# Reading a nanobody interface on RsfS

The target was ribosomal silencing factor RsfS from an unclassified Candidatus Margulisiibacteriota bacterium.

Target sequence, possibly a single domain: MLKTEELIEIITNEAEALKANEIEVYDVSKQSNIVDYFIICSGTSNVHVESIANRISDKLREVHEKVSLDGTKSSKWIVIDVGPVMVHVMGVEERSKYNLEQIWKNSSIIYH

Starting nanobody: EVQLVESGGGLVQAGGSLRLSCVASGILSGFGLQAWYRQPPGNERDWVATILYGVANAADSVKGRFTVSRDNAKNTLYLQMNSLEPEDTATYYCWDMGAEIWGQGTLVTVSS

Co-folded model of the target and the binder:
Amino acid sequence: MLKTEELIEIITNEAEALKANEIEVYDVSKQSNIVDYFIICSGTSNVHVESIANRISDKLREVHEKVSLDGTKSSKWIVIDVGPVMVHVMGVEERSKYNLEQIWKNSSIIYH
Amino acid sequence: EVQLVESGGGLVQAGGSLRLSCVASGILSGFGLQAWYRQPPGNERDWVATILYGVANAADSVKGRFTVSRDNAKNTLYLQMNSLEPEDTATYYCWDMGAEIWGQGTLVTVSS
Repeated sequence: MLKTEELIEIITNEAEALKANEIEVYDVSKQSNIVDYFIICSGTSNVHVESIANRISDKLREVHEKVSLDGTKSSKWIVIDVGPVMVHVMGVEERSKYNLEQIWKNSSIIYH
Repeated sequence: EVQLVESGGGLVQAGGSLRLSCVASGILSGFGLQAWYRQPPGNERDWVATILYGVANAADSVKGRFTVSRDNAKNTLYLQMNSLEPEDTATYYCWDMGAEIWGQGTLVTVSS
């Protein structure tokens, strides 16, 4: 199993490779007892959101990480569960609509 | 198929309290993102509060007065509403990300 820092690096690199928008990593370990890191990024279309999420999950499975995906039926919002790390890949409109970052407003942003 | 059923609404005088419940009839995703929204008469549906990964946040207009919580054993989302004001009059809806569904709503009326 990879260290958390290595997971974050893989996730952010794959998201950048697919031109995901506004990639942010939050250290939420002081606020949540369920996850340590919350990663969020955006795609410009449902297909783009799906591509980002699939690229990330495929890469993590290649390095033998246990990965679970869930999301909306429309693929406007996909969640990737990587144990201590949760990745949210959202359409630009969905991200604005739900403003999930506000939950973590007291957390440290460690990637911008 | 999953359904969300809200309950606990009613008529209450200003300054009073109500606790709303949202019971899911089925298996929801393990990611736990659920929210409360409200629709005042003649207005659009507004975000009230979200719970994600055990951490809750609420809209500024209700912060300090409303508290969202979840009982996973009962598959139930709660909204504790204190210090109610006439402006809180609305139909309250719960929403679940995984199922992309809304409940049918429960009416809260706050009289002066």

Numbering is sequential along each chain and follows no antibody scheme. The site spanned a strand face (target F38, D70, W77, V79, M86, H88), a helical stretch (Y98, L100, Q102, I103, W104) and nearby loops. The nanobody's CDR1 and CDR3 lay around W77, while CDR2 reached toward target S32 and W104.

Every structure and binding effect here was computed, and none was measured. Each step edited the running best and was compared with it.

## The surface around W77

Step 1 made M97A in CDR3, and predicted binding was about unchanged. Binder M97 had rested against target W77 and V79; alanine kept only W77, which binder F31 now also reached. The long side chain seemed dispensable, but the starting design remained the running best.

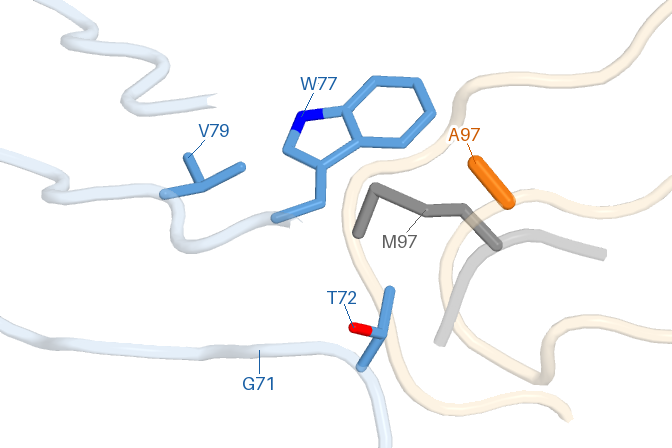
M97A beside target W77 and V79, with the old side chain gray, the new one orange and target residues blue. These views use one predicted model apiece and draw its polar contacts as dashes; some don't hold up in repeat predictions, and the text doesn't count them.

Step 2 combined F31N and L33F in CDR1 with L52S in CDR2, which hardly moved modelled binding. Binder N31 traded broad contact with the strand face for a backbone hydrogen bond to target D70, and S52 let go of target I103 and W104. Binder F33 added target H88 and I103, so gains may have offset losses. Nothing was carried forward.

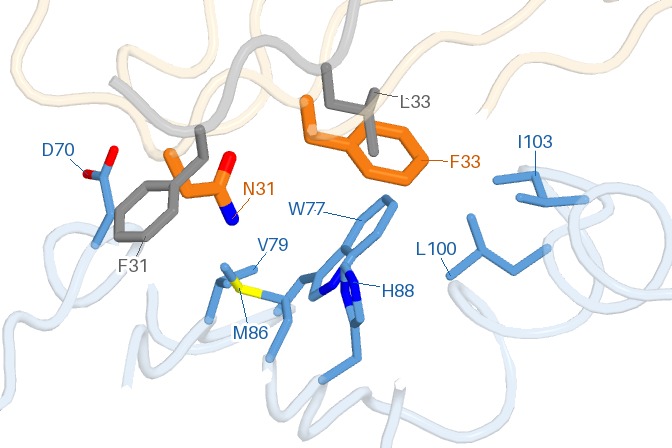
L33F and F31N among target D70, W77, V79, H88 and L100.

Step 3 brought L33Y, N57Q and M97G, and the computed verdict was an improvement. Binder Y33 kept leucine's contacts with target W77 and L100 and added Y98, plausibly a good fit for a ring between aromatic neighbours. In CDR2, Q57 touched target Q102 without the old backbone hydrogen bond, while G97 withdrew from W77 and V79. The three shared the credit and entered the running best.

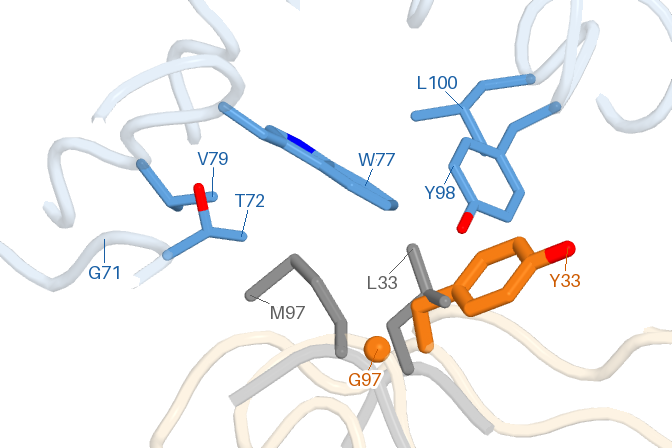
L33Y and M97G near target W77, V79, Y98 and L100.

## CDR1 and the acidic D70

Under step 4's S29R and Y33F, binding was predicted to weaken. Binder R29 replaced serine's hydrogen bond to target D70 with a salt bridge, and F33 kept tyrosine's partners. However, binder F31 lost target G71, T72 and W77, suggesting that the loop had shifted at a cost the charge pair could not repay. Both edits were dropped.

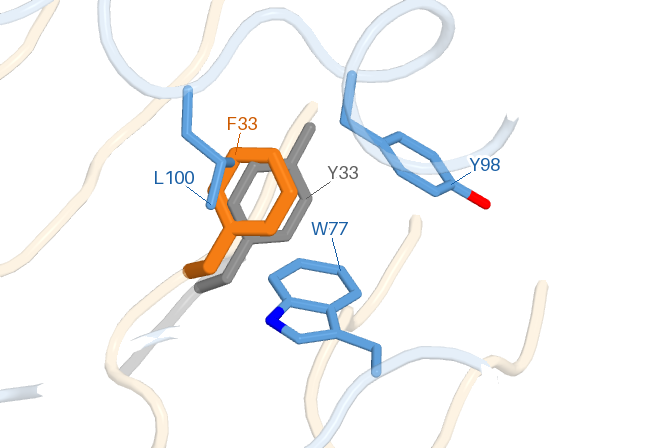
Y33F beside target W77, Y98 and L100.

Step 5 tried G30D, Y33H and, in CDR2, T50E, which impaired modelled binding and changed the pose. Binder H33 left the W77 patch for target S32 and W104, D30 moved from near target D70 to I103, and E50 hydrogen-bonded to target S32 and N33. An acid beside D70 or a smaller, more polar ring at 33 may have unsettled the original arrangement. None was kept.

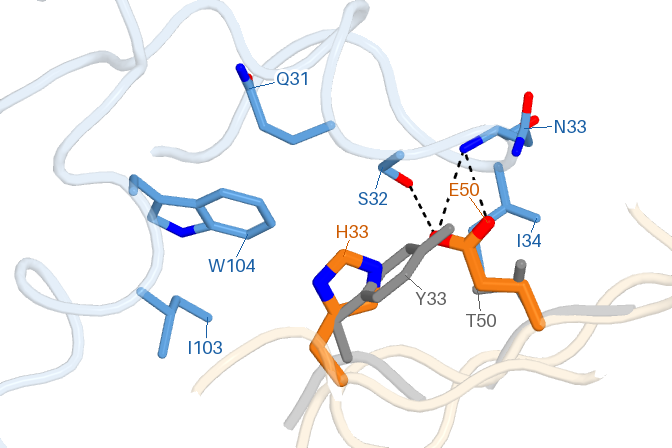
Y33H and T50E with target S32, N33, I34 and W104, the old binder laid onto the new pose.

For step 6, G30S with F31V, the prediction was a gain. Where glycine had only grazed target D70, binder S30 hydrogen-bonded to it through both backbone and side chain, although S29 lost its own bond. The smaller V31 still covered target G71, W77 and V79, and binder W95 gained a hydrogen bond to target Y98. A hydroxyl suits a carboxylate, but neither edit was tested alone. Both joined the running best.

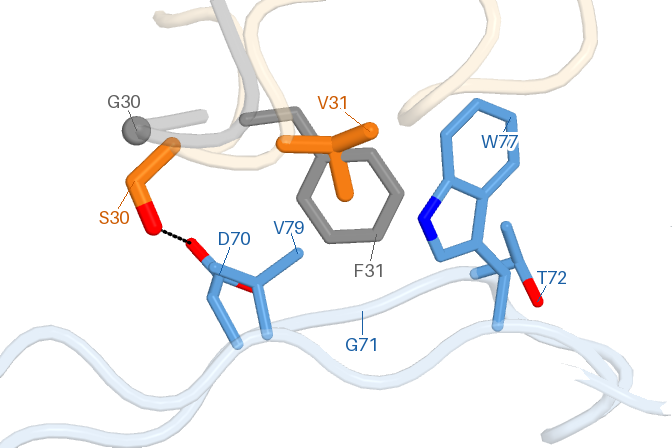
F31V and G30S against target D70, G71, W77 and V79.

## CDR3 and the helical stretch

With G98H and E100T in step 7, the computed interaction became less favourable. Binder T100 removed an acid near target E94 and touched Y98, but gave up T72 and a hydrogen bond to S74. Binder H98 pressed against target D70 and W77, perhaps crowding CDR1: S30 lost its backbone bond to D70 and V31 lost W77. The pair was discarded.

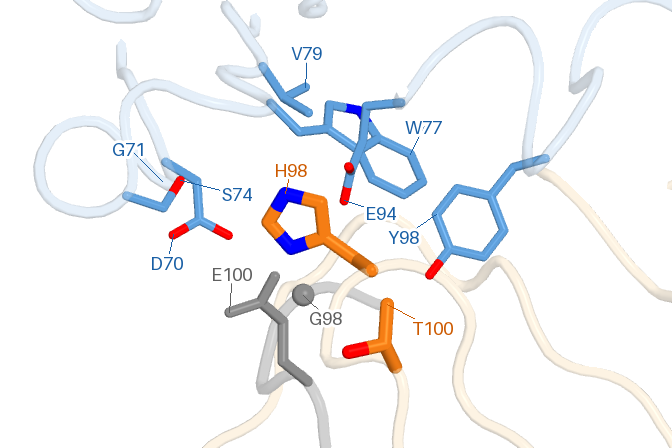
G98H and E100T near target D70, S74, W77, E94 and Y98.

Step 8 made the single edit G97A, which improved predicted binding. Glycine had scarcely reached the target, whereas the added methyl sat against target W77 and Y98. Together with step 1, this suggested that a small hydrophobic group was useful here and methionine's extra length unnecessary. A97 was carried forward.

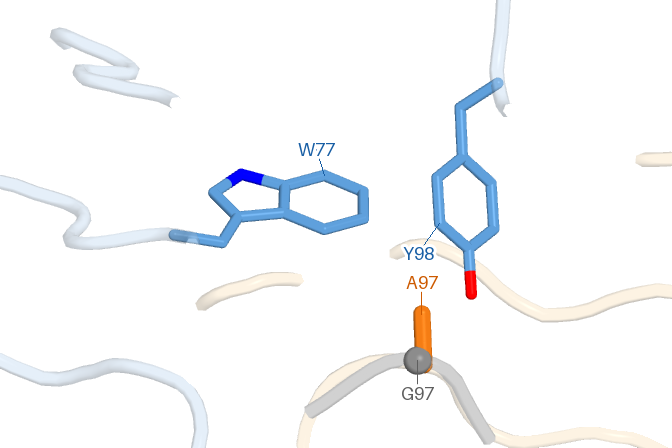
G97A beside target W77 and Y98.

Step 9 paired Q57L with A99N, and the modelled result was another improvement. Binder L57 kept target Q102 and added I103, a natural partner for an aliphatic side chain. Binder 99 went from brushing target K73 to having no lasting contact, so the contacts did not explain any part it played. Both entered the running best.

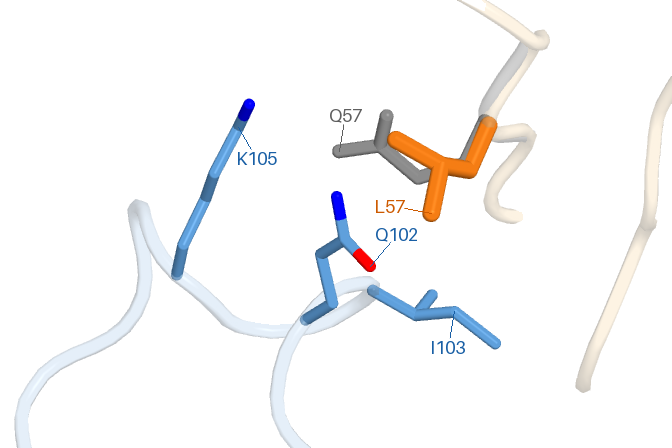
Q57L near target Q102, I103 and K105.

## The loops from D70 to W104

Under step 10's S29P, S30G and L52I, predicted binding fell sharply. Binder P29 made only glancing contact, and G30 preserved the backbone bond to target D70. The clearer losses were in CDR2: I52 kept target I103 but lost F38 and W104, and neighbouring Y53 lost target V35 and H88. Isoleucine's branching near the backbone may have fitted poorly, though the CDR1 edits could also have contributed. All were dropped.

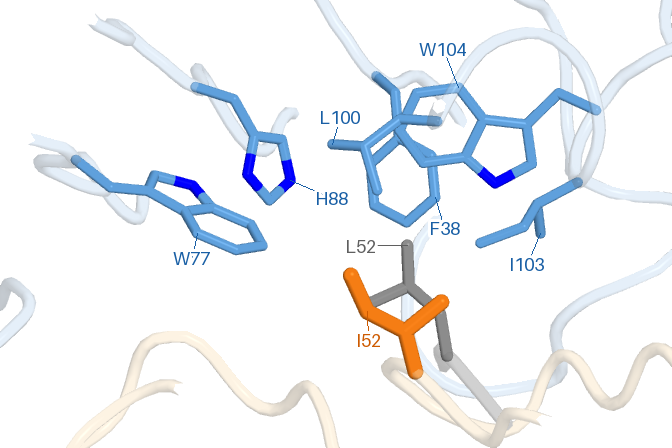
L52I among target F38, H88, I103 and W104.

Step 11 tried G98T and E100T, which greatly impaired computed binding. Binder T98 stayed at the fringe, much as glycine had, while T100 lost target T72. Further away, binder L52 lost target F38 and W95 lost its bond to target Y98. As in step 7, the cause could have been a side chain at 98, the missing glutamate or both. Neither was kept.

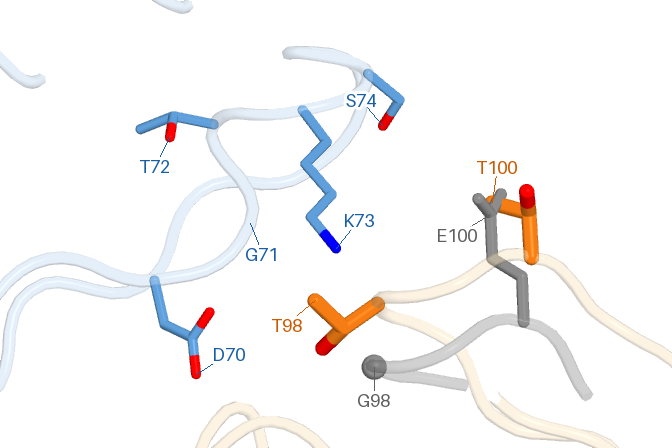
E100T and G98T alongside target D70, G71, T72 and K73.

Step 12 introduced Y33R, Y53K and G98D, a large predicted setback that left no reliable placement for the nanobody. Binder Y33 had lain against target W77, Y98 and L100. Y53 had nestled among target I34, V35, F38, M86 and W104, hydrogen-bonding to H88 and, through its backbone, S32. Charges probably suited these largely nonpolar surroundings poorly, and the running best stood.

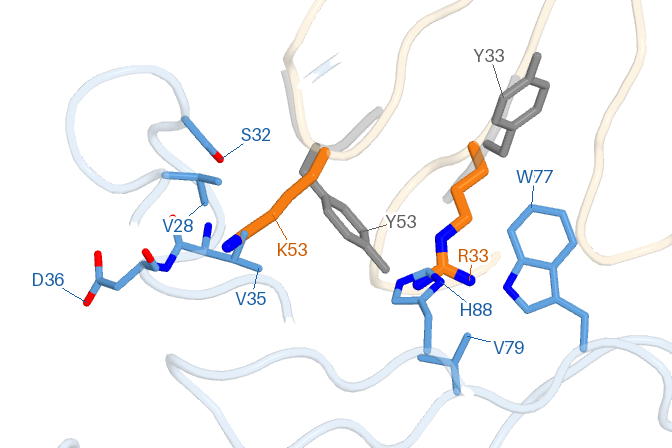
Y53K and Y33R near target S32, V35, W77 and H88, the variant laid onto the earlier design's pose.

With V31I and L57D in step 13, the modelled interaction became more favourable. Binder I31 kept valine's partners, target G71, W77 and V79, with slightly more bulk. Binder D57 exchanged target Q102 and I103 for a salt bridge to K105, and S29 regained its hydrogen bond to target D70. The charge pair was a plausible contributor, though not isolated. Both edits joined the running best.

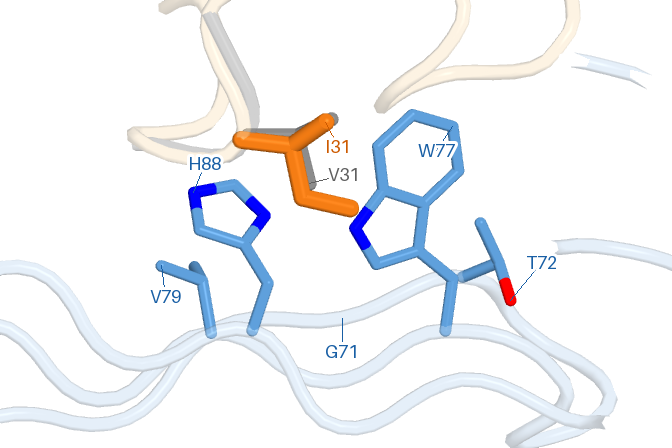
V31I against target G71, W77 and V79.

## The aromatic contacts of CDR1 and CDR2

Step 14 combined S29K, L52F and Y53R, which severely weakened predicted binding and produced a different pose. Binder K29 lost target D70, and F52 moved from target F38, I103 and W104 to I34, D81 and M86. Binder R53 formed a salt bridge to target D81, apparently a poor substitute for tyrosine's close fit and hydrogen bonds. None was retained.

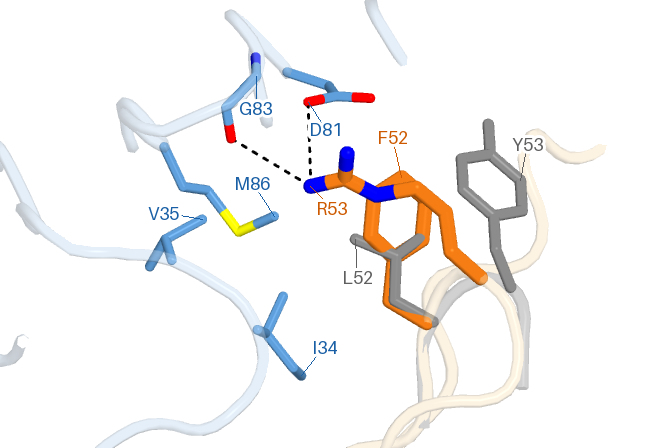
Y53R and L52F with target I34, D81 and M86, the old binder laid onto the new pose.

For step 15, S29F with Y33L, the computed verdict was a large setback. Binder F29 could not replace serine's hydrogen bond to target D70, and L33 kept target W77 and L100 but lost Y98. Binder S30, I31 and W95 also lost their respective links to target D70, W77 and Y98, suggesting that these contacts supported one another. The pair was discarded.

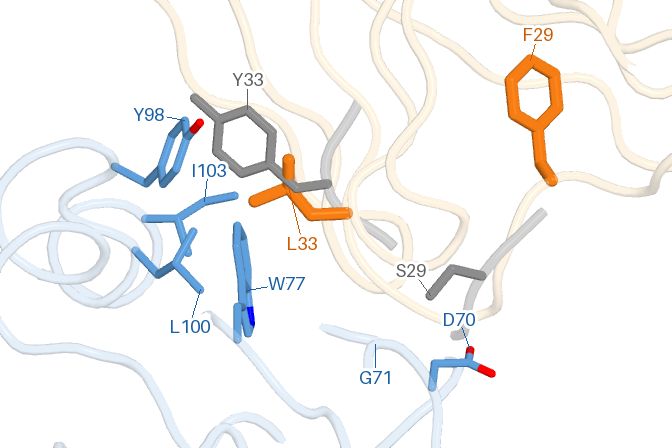
Y33L and S29F near target D70, W77, Y98 and L100.

Under step 16's S29D, Y33L and Y53L, predicted binding was far poorer, with no dependable pose. There were thus no new contacts to interpret. Binder D29 may have been repelled by target D70, and the leucines lacked the tyrosines' rings and hydroxyls. These edits were dropped too.

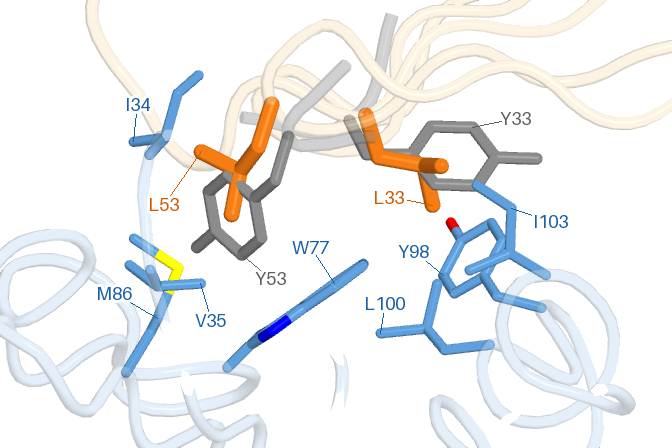
Y53L and Y33L near target I34, V35, W77, M86 and Y98.

## What RsfS wants from a binder

The overall best came from step 13. It carried G30S, F31I, L33Y, N57D, M97A and A99N, had a confidently modelled interface, and was predicted to bind far better than the start.

Best sequence: EVQLVESGGGLVQAGGSLRLSCVASGILSSIGYQAWYRQPPGNERDWVATILYGVADAADSVKGRFTVSRDNAKNTLYLQMNSLEPEDTATYYCWDAGNEIWGQGTLVTVSS

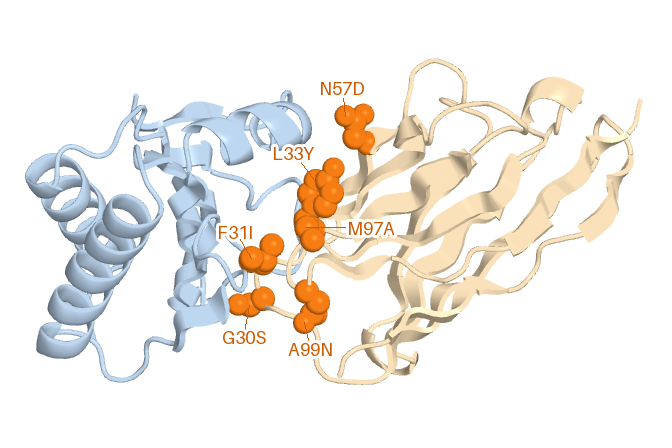
The whole final complex, with the target pale blue, the binder pale orange and side chains that differ from the start as orange spheres.

The predictions favoured a hydrophobic cover over target W77 and its neighbours: a branched aliphatic residue at binder 31, tyrosine at 33 and a small methyl at 97. In CDR2, they favoured keeping L52 against target F38, I103 and W104, and Y53 where it could both fill nonpolar space and hydrogen-bond to H88. Around the edges, they favoured serines at binder 29 and 30 facing target D70, an acid at 57 facing K105, and W95 bonding to target Y98.

The predictions disfavoured variants with charges at binder 33 or 53, replacements for S29, or changes to G98 and E100 together. Most edits came in groups, so these preferences are inferences, and only G97A showed a predicted gain on its own.